Engineer: Our target is fogD, a short-chain dehydrogenase from Aspergillus ruber. Its sequence is: MSTKFALVTGCGQGGIGEALITEYARRGIHAIATVLPAEPSDHLARAGITFFPLDVTNEESVLELKARVQKLTGGRLDVLVNCAGIAYTMTAIDTDVAAVQRMFNVNVFGPMRMVHHFHDMIIKATGAIVNIGSIGGVVPYLYGSSYNATKAALQHWSNTLRVEMAPFDVRVITVISGEVATNILKNDAHRRLPEGSYYSPLAENFRQHVTRTPPRTTDRFQYAANVVAESLRSSPSAWFWYGSQSTLIRFLDMFCWRTVWDSLFWRMFDLGKLKEAHSSKAKKQV

The starting design is an 87-residue minibinder: SDDDDELFDEAEIARMAKRIARYASLARNGGKPASAAQQAMAEAFLRVVSREYNGDAEVRRGIRRLGRAESLAEFKETLIDLLMIIF

Predicted complex (target, then binder):
Amino acid sequence: MSTKFALVTGCGQGGIGEALITEYARRGIHAIATVLPAEPSDHLARAGITFFPLDVTNEESVLELKARVQKLTGGRLDVLVNCAGIAYTMTAIDTDVAAVQRMFNVNVFGPMRMVHHFHDMIIKATGAIVNIGSIGGVVPYLYGSSYNATKAALQHWSNTLRVEMAPFDVRVITVISGEVATNILKNDAHRRLPEGSYYSPLAENFRQHVTRTPPRTTDRFQYAANVVAESLRSSPSAWFWYGSQSTLIRFLDMFCWRTVWDSLFWRMFDLGKLKEAHSSKAKKQV
Amino acid sequence: SDDDDELFDEAEIARMAKRIARYASLARNGGKPASAAQQAMAEAFLRVVSREYNGDAEVRRGIRRLGRAESLAEFKETLIDLLMIIF
Repeated sequence: MSTKFALVTGCGQGGIGEALITEYARRGIHAIATVLPAEPSDHLARAGITFFPLDVTNEESVLELKARVQKLTGGRLDVLVNCAGIAYTMTAIDTDVAAVQRMFNVNVFGPMRMVHHFHDMIIKATGAIVNIGSIGGVVPYLYGSSYNATKAALQHWSNTLRVEMAPFDVRVITVISGEVATNILKNDAHRRLPEGSYYSPLAENFRQHVTRTPPRTTDRFQYAANVVAESLRSSPSAWFWYGSQSTLIRFLDMFCWRTVWDSLFWRMFDLGKLKEAHSSKAKKQV
Repeated sequence: SDDDDELFDEAEIARMAKRIARYASLARNGGKPASAAQQAMAEAFLRVVSREYNGDAEVRRGIRRLGRAESLAEFKETLIDLLMIIF
């Protein structure tokens, strides 16, 4: 029986990628982890997991990785998991576009670069591509306009990729991830509204949002067990909804009225308080 | 009440799912009958929420109110109330 190879982007300690790579290794698959060049890798070394540096935003870094993986595998790759991602929490009108461009480069163009350079190895193996999306790609969460845009773009690109790759018997799985216990939110917890923002009446709501611990999260190893299992099926789901609240969100998205999110988030994010503050200010100017 | 502390039986799930699916269809599709897919998803929704929030009497009361809604406006209001408890 020939050895299978799985490559996972974004395997930093405490994240989804670490959990995924650990699960591939546990199943006897030759797991190939990646971390940013400056990122710690001791967790992978202690686990005996093959790892290489990768910056998905850097074309030369992707080419260097391809050369190493090609040598290791003999030019075949059974699974590619595009898991590397970053967050950016801000209102749409207060967004720094340069920060958004960086986030698109990681969350969207990164997977595009990976597939562009690795498709020959994946086709040779009749393999699978797993794109780690988010409920943010379907739900208009407040202060996530740009992050949600990257996940919507990734998910739609993934859907087209699935159709295009089908003639080669390559499966493409779009994962719609619910809330998973990871460290991605910690990297963004420092965010604050800019001085003079129209949203300043909600500044405490914003602070609580970026520092929150979600009340219901999926254990990242349980999440990994299910995503890895799905990636190895001969006929996997095209859209794999997994994680906290994903069934609820799937029902709302597919079957409820189109603006249910507007009604919910008006109450959840206390937008009435903002409206009242704005209206009172406008009346004083008259 | 004791009903608020117990899992829904199969007949109760089916009855509530049919009503939920009907109002979801009315809200989304303007009065068209609920499709078989909408009914199946409403059943899946009820089973998952009941299991995942087992022991939460407020959630079970919210589900019952949703399944007993008598107008589109009541359905929408009770759905948002339930979601505010869950989220």

What does the site look like?

Analyst: It is a largely helical, hydrophobic patch including target Leu248, Phe251, Phe255, Trp257 and Leu264, with Arg216 and Arg267 nearby. The binder meets it with helices 1, 2 and 4. Every structure and outcome here reflects a computational prediction of the interface, with no laboratory measurement behind it.

Engineer: How does a candidate with F45V in helix 2, plus K76L and D81E in helix 4, fare?

Analyst: Predicted affinity falls. Phe45 lies against target Leu248 and Phe251, Lys76 against Trp257, and Asp81 pairs with Arg267. Valine may be too short to substitute, but the candidate cannot be placed reliably, so the cause is uncertain.

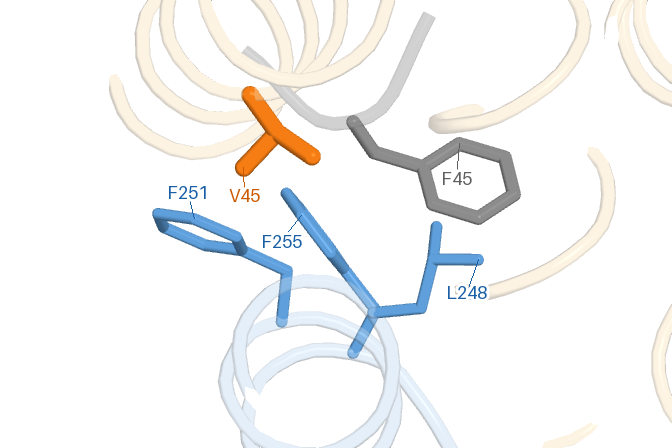
F45V is shown near target Leu248, Phe251 and Phe255, with the old side chain gray, the new one orange and target residues blue. Only one of the repeated predictions is pictured each time, with dashes for its possible hydrogen bonds; the text counts only contacts that most of the models share.

Engineer: What about R28V alone, in helix 1?

Analyst: It is expected to be a weaker binder. Arg28 hydrogen-bonds to the target backbone at Asp253, Met254 and Cys256, whereas valine only touches Cys256. Those bonds probably outweigh the cost of sitting near the target's positive Arg258.

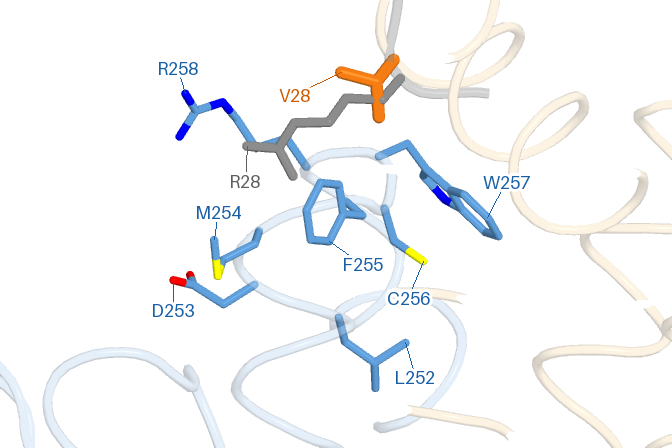
R28V is shown beside target residues Leu252 through Arg258.

Engineer: And Y53H in helix 2, with K76S and the C-terminal F87N?

Analyst: Predicted affinity falls sharply, and no dependable pose emerges. Tyr53 originally meets target Arg216, Lys76 meets Trp257, and Phe87 covers Leu248, Ile249, Leu264 and Met268. Polar asparagine plausibly suits that greasy cluster poorly, though all three replacements could contribute.

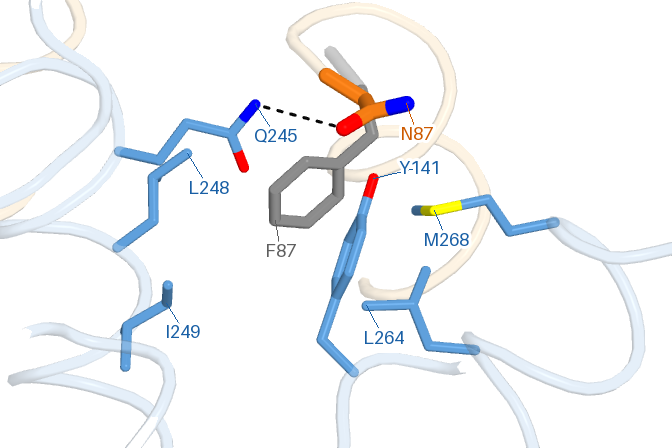
F87N is shown with target Leu248, Ile249, Leu264 and Met268.

Engineer: What do I20F and R28I in helix 1 do with L79T in helix 4?

Analyst: The candidate is expected to be a much weaker binder. Its placement is unresolved, but isoleucine cannot supply Arg28's hydrogen bonds, and threonine offers less hydrophobic surface than Leu79 gives target Leu252 and Trp257. Ile20 only grazes target Phe251.

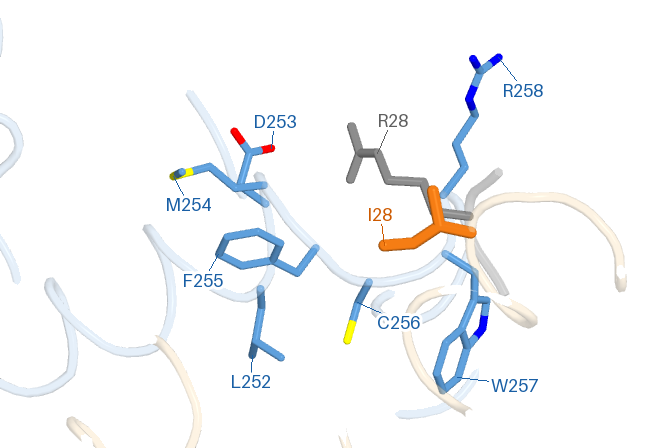
R28I appears alongside target Asp253, Met254 and Cys256.

Engineer: How about R28H and F87M, with E52W in helix 2?

Analyst: Predicted affinity falls, with no trustworthy geometry to explain why. Histidine lacks arginine's reach, methionine gives up Phe87's ring, and tryptophan adds bulk where Glu52 skims target Arg216. The starting design remains the incumbent.

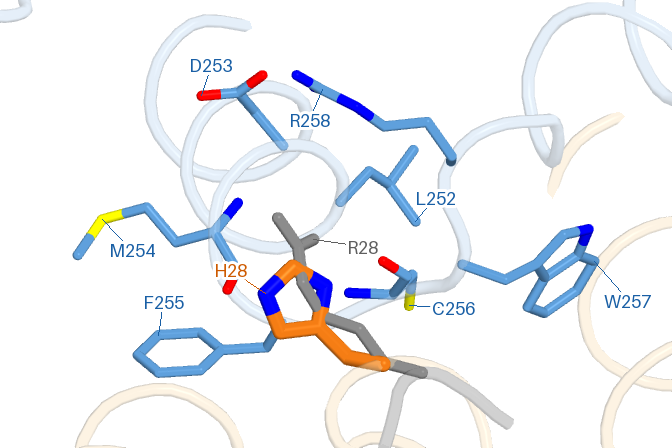
R28H is drawn with the target stretch from Leu252 to Arg258.

Engineer: What happens with D81Q by itself?

Analyst: Predicted affinity is essentially unchanged, so the incumbent stays. Glutamine loses the salt bridge to target Arg267, but binder Glu77 forms one instead, which may compensate.

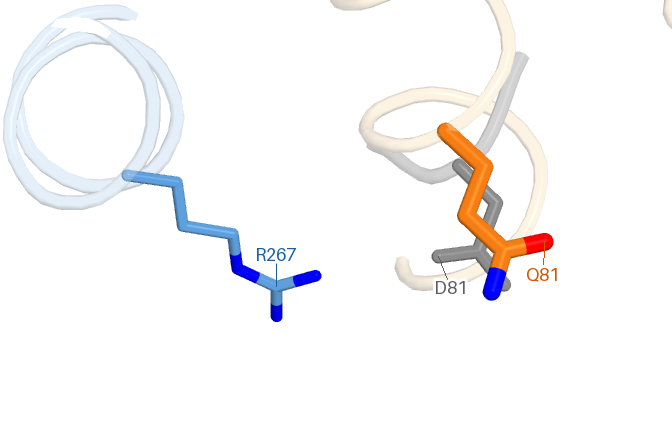
D81Q is shown next to target Arg267.

Engineer: And A37R, in helix 2?

Analyst: Predicted affinity rises substantially, making this the incumbent. Alanine hardly reaches target Phe255, while the longer arginine rests on Met254. Binder Met41 also gains target Met254, Ala24 gains Phe255, and Arg28 trades its Met254 and Phe255 contacts for Trp257. Broader packing here is a plausible reason.

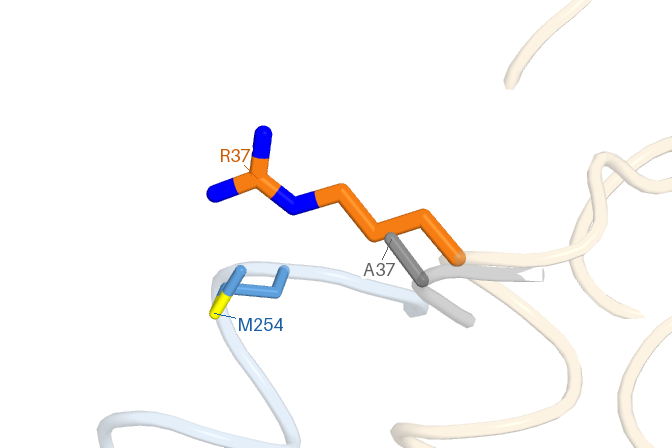
A37R is pictured with target Met254.

Engineer: With Arg37 in place, what comes of F45Y, plus D81Q and L83W in helix 4?

Analyst: A far weaker binder is expected, with no reliable pose. Phe45 and Leu83 both sit against hydrophobic target residues, including Leu252, so an added hydroxyl or a bulky indole may fit badly. D81Q, neutral earlier, is a less likely cause.

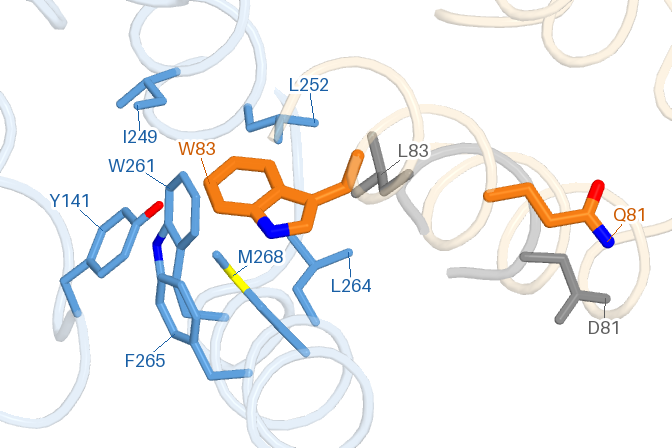
L83W and D81Q are shown with target Leu252, Trp261, Leu264 and Met268.

Engineer: What does A27G do in helix 1?

Analyst: Predicted affinity falls steeply. Ala27's methyl group presses on target Trp257, which glycine scarcely reaches, and binder Arg28 loses that ring too. Lost packing and glycine's flexibility within a helix may both matter.

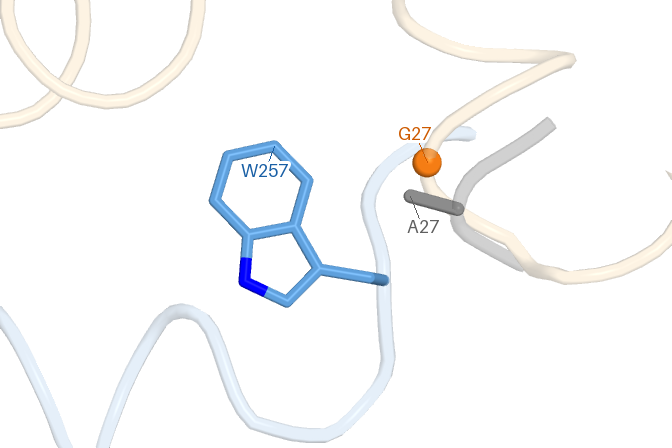
A27G appears beside target Trp257.

Engineer: And A42G, in helix 2?

Analyst: This is also expected to be a much weaker binder. Either residue only brushes target Phe255, so direct contact explains little. Binder Phe45 loses target Phe255, and Val48 and Val49 lose Leu248, suggesting that helix 2 sits differently.

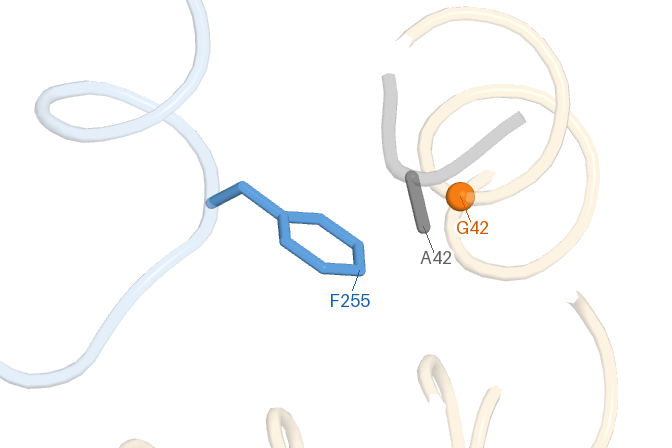
A42G is drawn near target Phe255.

Engineer: How do F75Y, D81S and M84L fare, all in helix 4?

Analyst: Predicted affinity falls a long way. Tyr75 keeps target Trp257, and Leu84 keeps Leu264, Arg267 and Met268. Ser81 drops the bridge to target Arg267, but binder Glu77 again supplies one. Although Arg28 loses some packing, the contacts do not explain so large a fall.

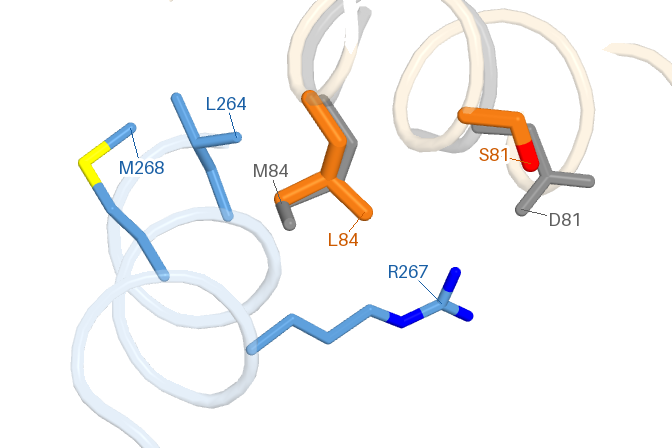
M84L and D81S are shown with target Leu264, Arg267 and Met268.

Engineer: What about Q38S, A42G and F45M, all in helix 2?

Analyst: Predicted affinity rises, and all three join the incumbent. Phe45 touches target Leu248, Phe251, Leu252 and Phe255; in a shifted pose, Met45 touches Arg250, Phe251, Met254 and Phe255. Ser38 and Gly42 make only glancing contact, like their predecessors. Flexible methionine may permit a fit that accommodates glycine, which is costly alone, but no single replacement can take the credit.

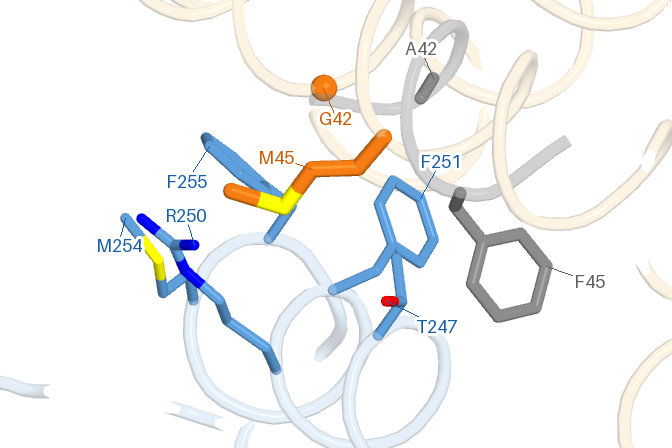
F45M and A42G are shown near target Arg250, Phe251, Met254 and Phe255, with the old binder laid onto the new pose.

Engineer: From there, what follows from G42L and M45F, with I85L in helix 4?

Analyst: Predicted affinity falls heavily. Leu42 reaches target Phe251, but the restored Phe45 rests only on Thr247, giving up methionine's contacts. Leu85 retains the backbone hydrogen bond to target Arg216. Extra bulk on helix 2 may disrupt the new fit.

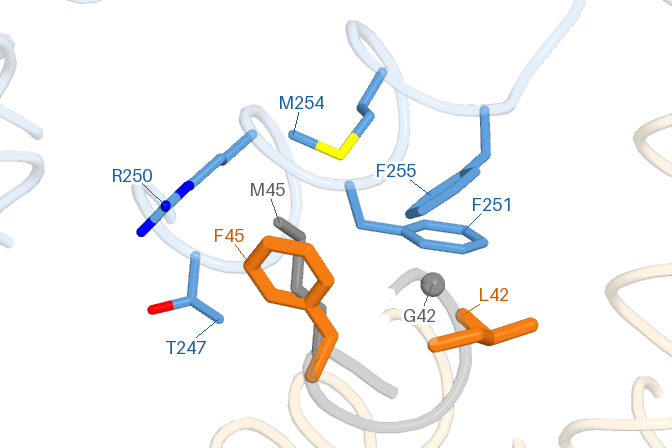
M45F and G42L appear with target Thr247, Phe251 and Phe255.

Engineer: And R28L with D81W and I86D in helix 4?

Analyst: That candidate is expected to be a far weaker binder, and its position on the target is uncertain. It removes the side chains behind Arg28's hydrogen bonds and Asp81's salt bridge, and puts a charge where Ile86 meets target Gln245 and Leu248. Any of these could hurt.

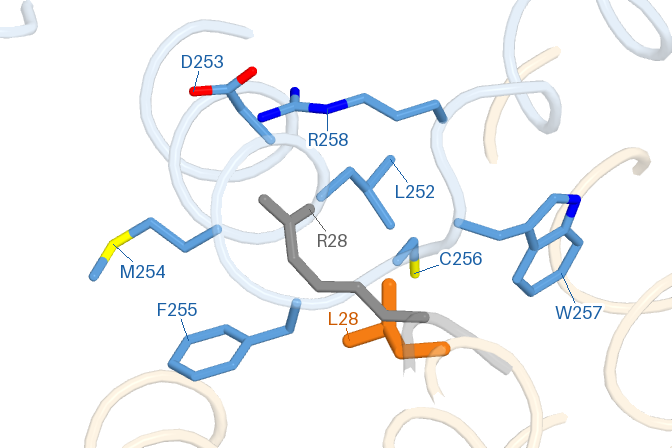
R28L is pictured beside target residues Leu252 through Arg258.

Engineer: How does the C-terminal region take I80L, I86Y and F87V?

Analyst: There is a large fall in predicted affinity. Phe87 spans target Gln245, Leu248, Ile249 and Met268, while valine keeps only Met268. Leu80 loses target Trp257, and Tyr86 loses the backbone hydrogen bond to Arg216. New polar contacts from binder Tyr53 and Glu77 apparently cannot make up the difference.

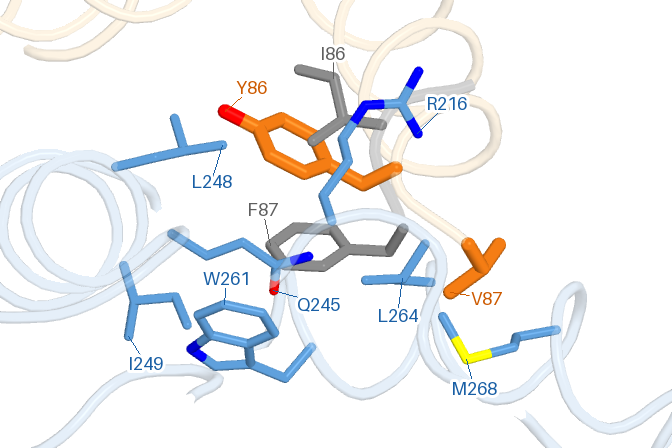
F87V and I86Y are shown with target Arg216, Gln245, Leu248, Ile249 and Met268.

Engineer: What about R28L with M41Y and L46Y in helix 2?

Analyst: A much weaker binder is expected, so the incumbent holds. Tyr41 keeps target Phe255 and adds Met254 and a hydrogen bond to Arg250, while Tyr46 keeps Phe251. Leu28, however, forfeits three hydrogen-bond partners in the target backbone. That echoes R28V, though the tyrosines may share the blame.

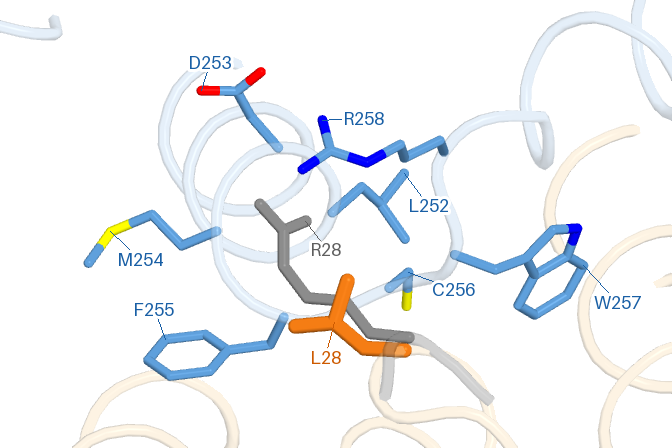
R28L is drawn near target Asp253, Met254, Phe255 and Cys256.

Engineer: And S25A and A27G in helix 1, with M84E?

Analyst: This is expected to be a stronger binder and becomes the incumbent. Glu84 exchanges methionine's contacts with target Leu264 and Met268 for a salt bridge to Arg267. Ala25, like serine, just skims target Phe255. Gly27 and Ile80 lose their packing on target Trp257, while binder Phe75 gains it. The charge pair and alanine's preference for helices may offset the glycine, but their effects are not separated.

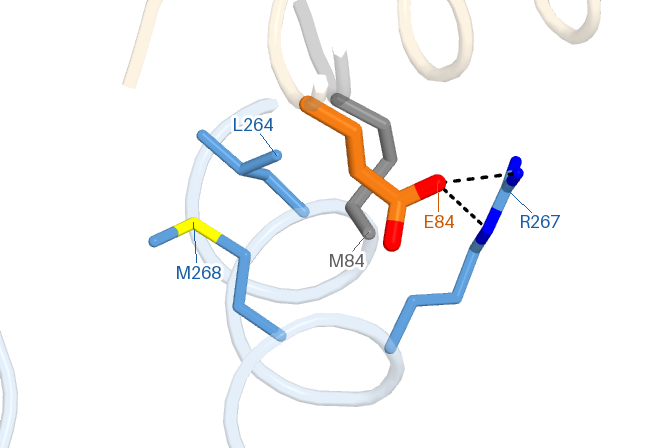
M84E is shown alongside target Leu264, Arg267 and Met268.

Engineer: Which design comes out best overall?

Analyst: That one, with predicted affinity far above the start and a confidently modelled interface. It carries S25A, A27G, A37R, Q38S, A42G, F45M and M84E: SDDDDELFDEAEIARMAKRIARYAALGRNGGKPASARSQAMGEAMLRVVSREYNGDAEVRRGIRRLGRAESLAEFKETLIDLLEIIF

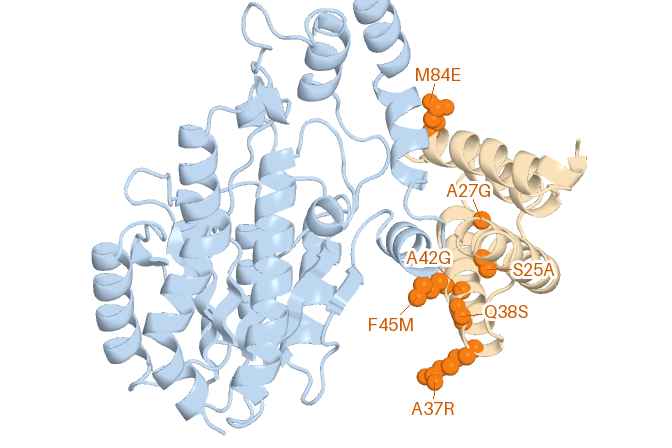
The whole final complex is shown with the target pale blue, the binder pale orange and side chains that differ from the start as orange spheres.

Engineer: So what does this target want from a binder?

Analyst: The predictions favor a broad hydrophobic face with polar contacts around it. On helix 2, Met41, Met45 and Leu46 cover the region of target Phe251 and Phe255. Binder Phe75 and Leu79 meet target Trp257, while Ile80, Leu83, Ile86 and a large Phe87 cover the patch around target Leu248, Leu264 and Met268.

Around that face, they favor Arg28 for hydrogen bonds to the target backbone, and acidic side chains at binder positions 77, 81 and 84 facing target Arg267, although Asp81 appears replaceable in the starting design. Arg37 gives the only gain traceable to one replacement, even though it is not among the final contacts.

They argue against replacing Arg28, and candidates that shrink Phe87 or enlarge Leu83 also lose predicted affinity, albeit alongside other replacements. Glycine at binder position 27 or 42 is disfavored alone yet survives in combination, so each replacement needs judging with the changes that accompany it.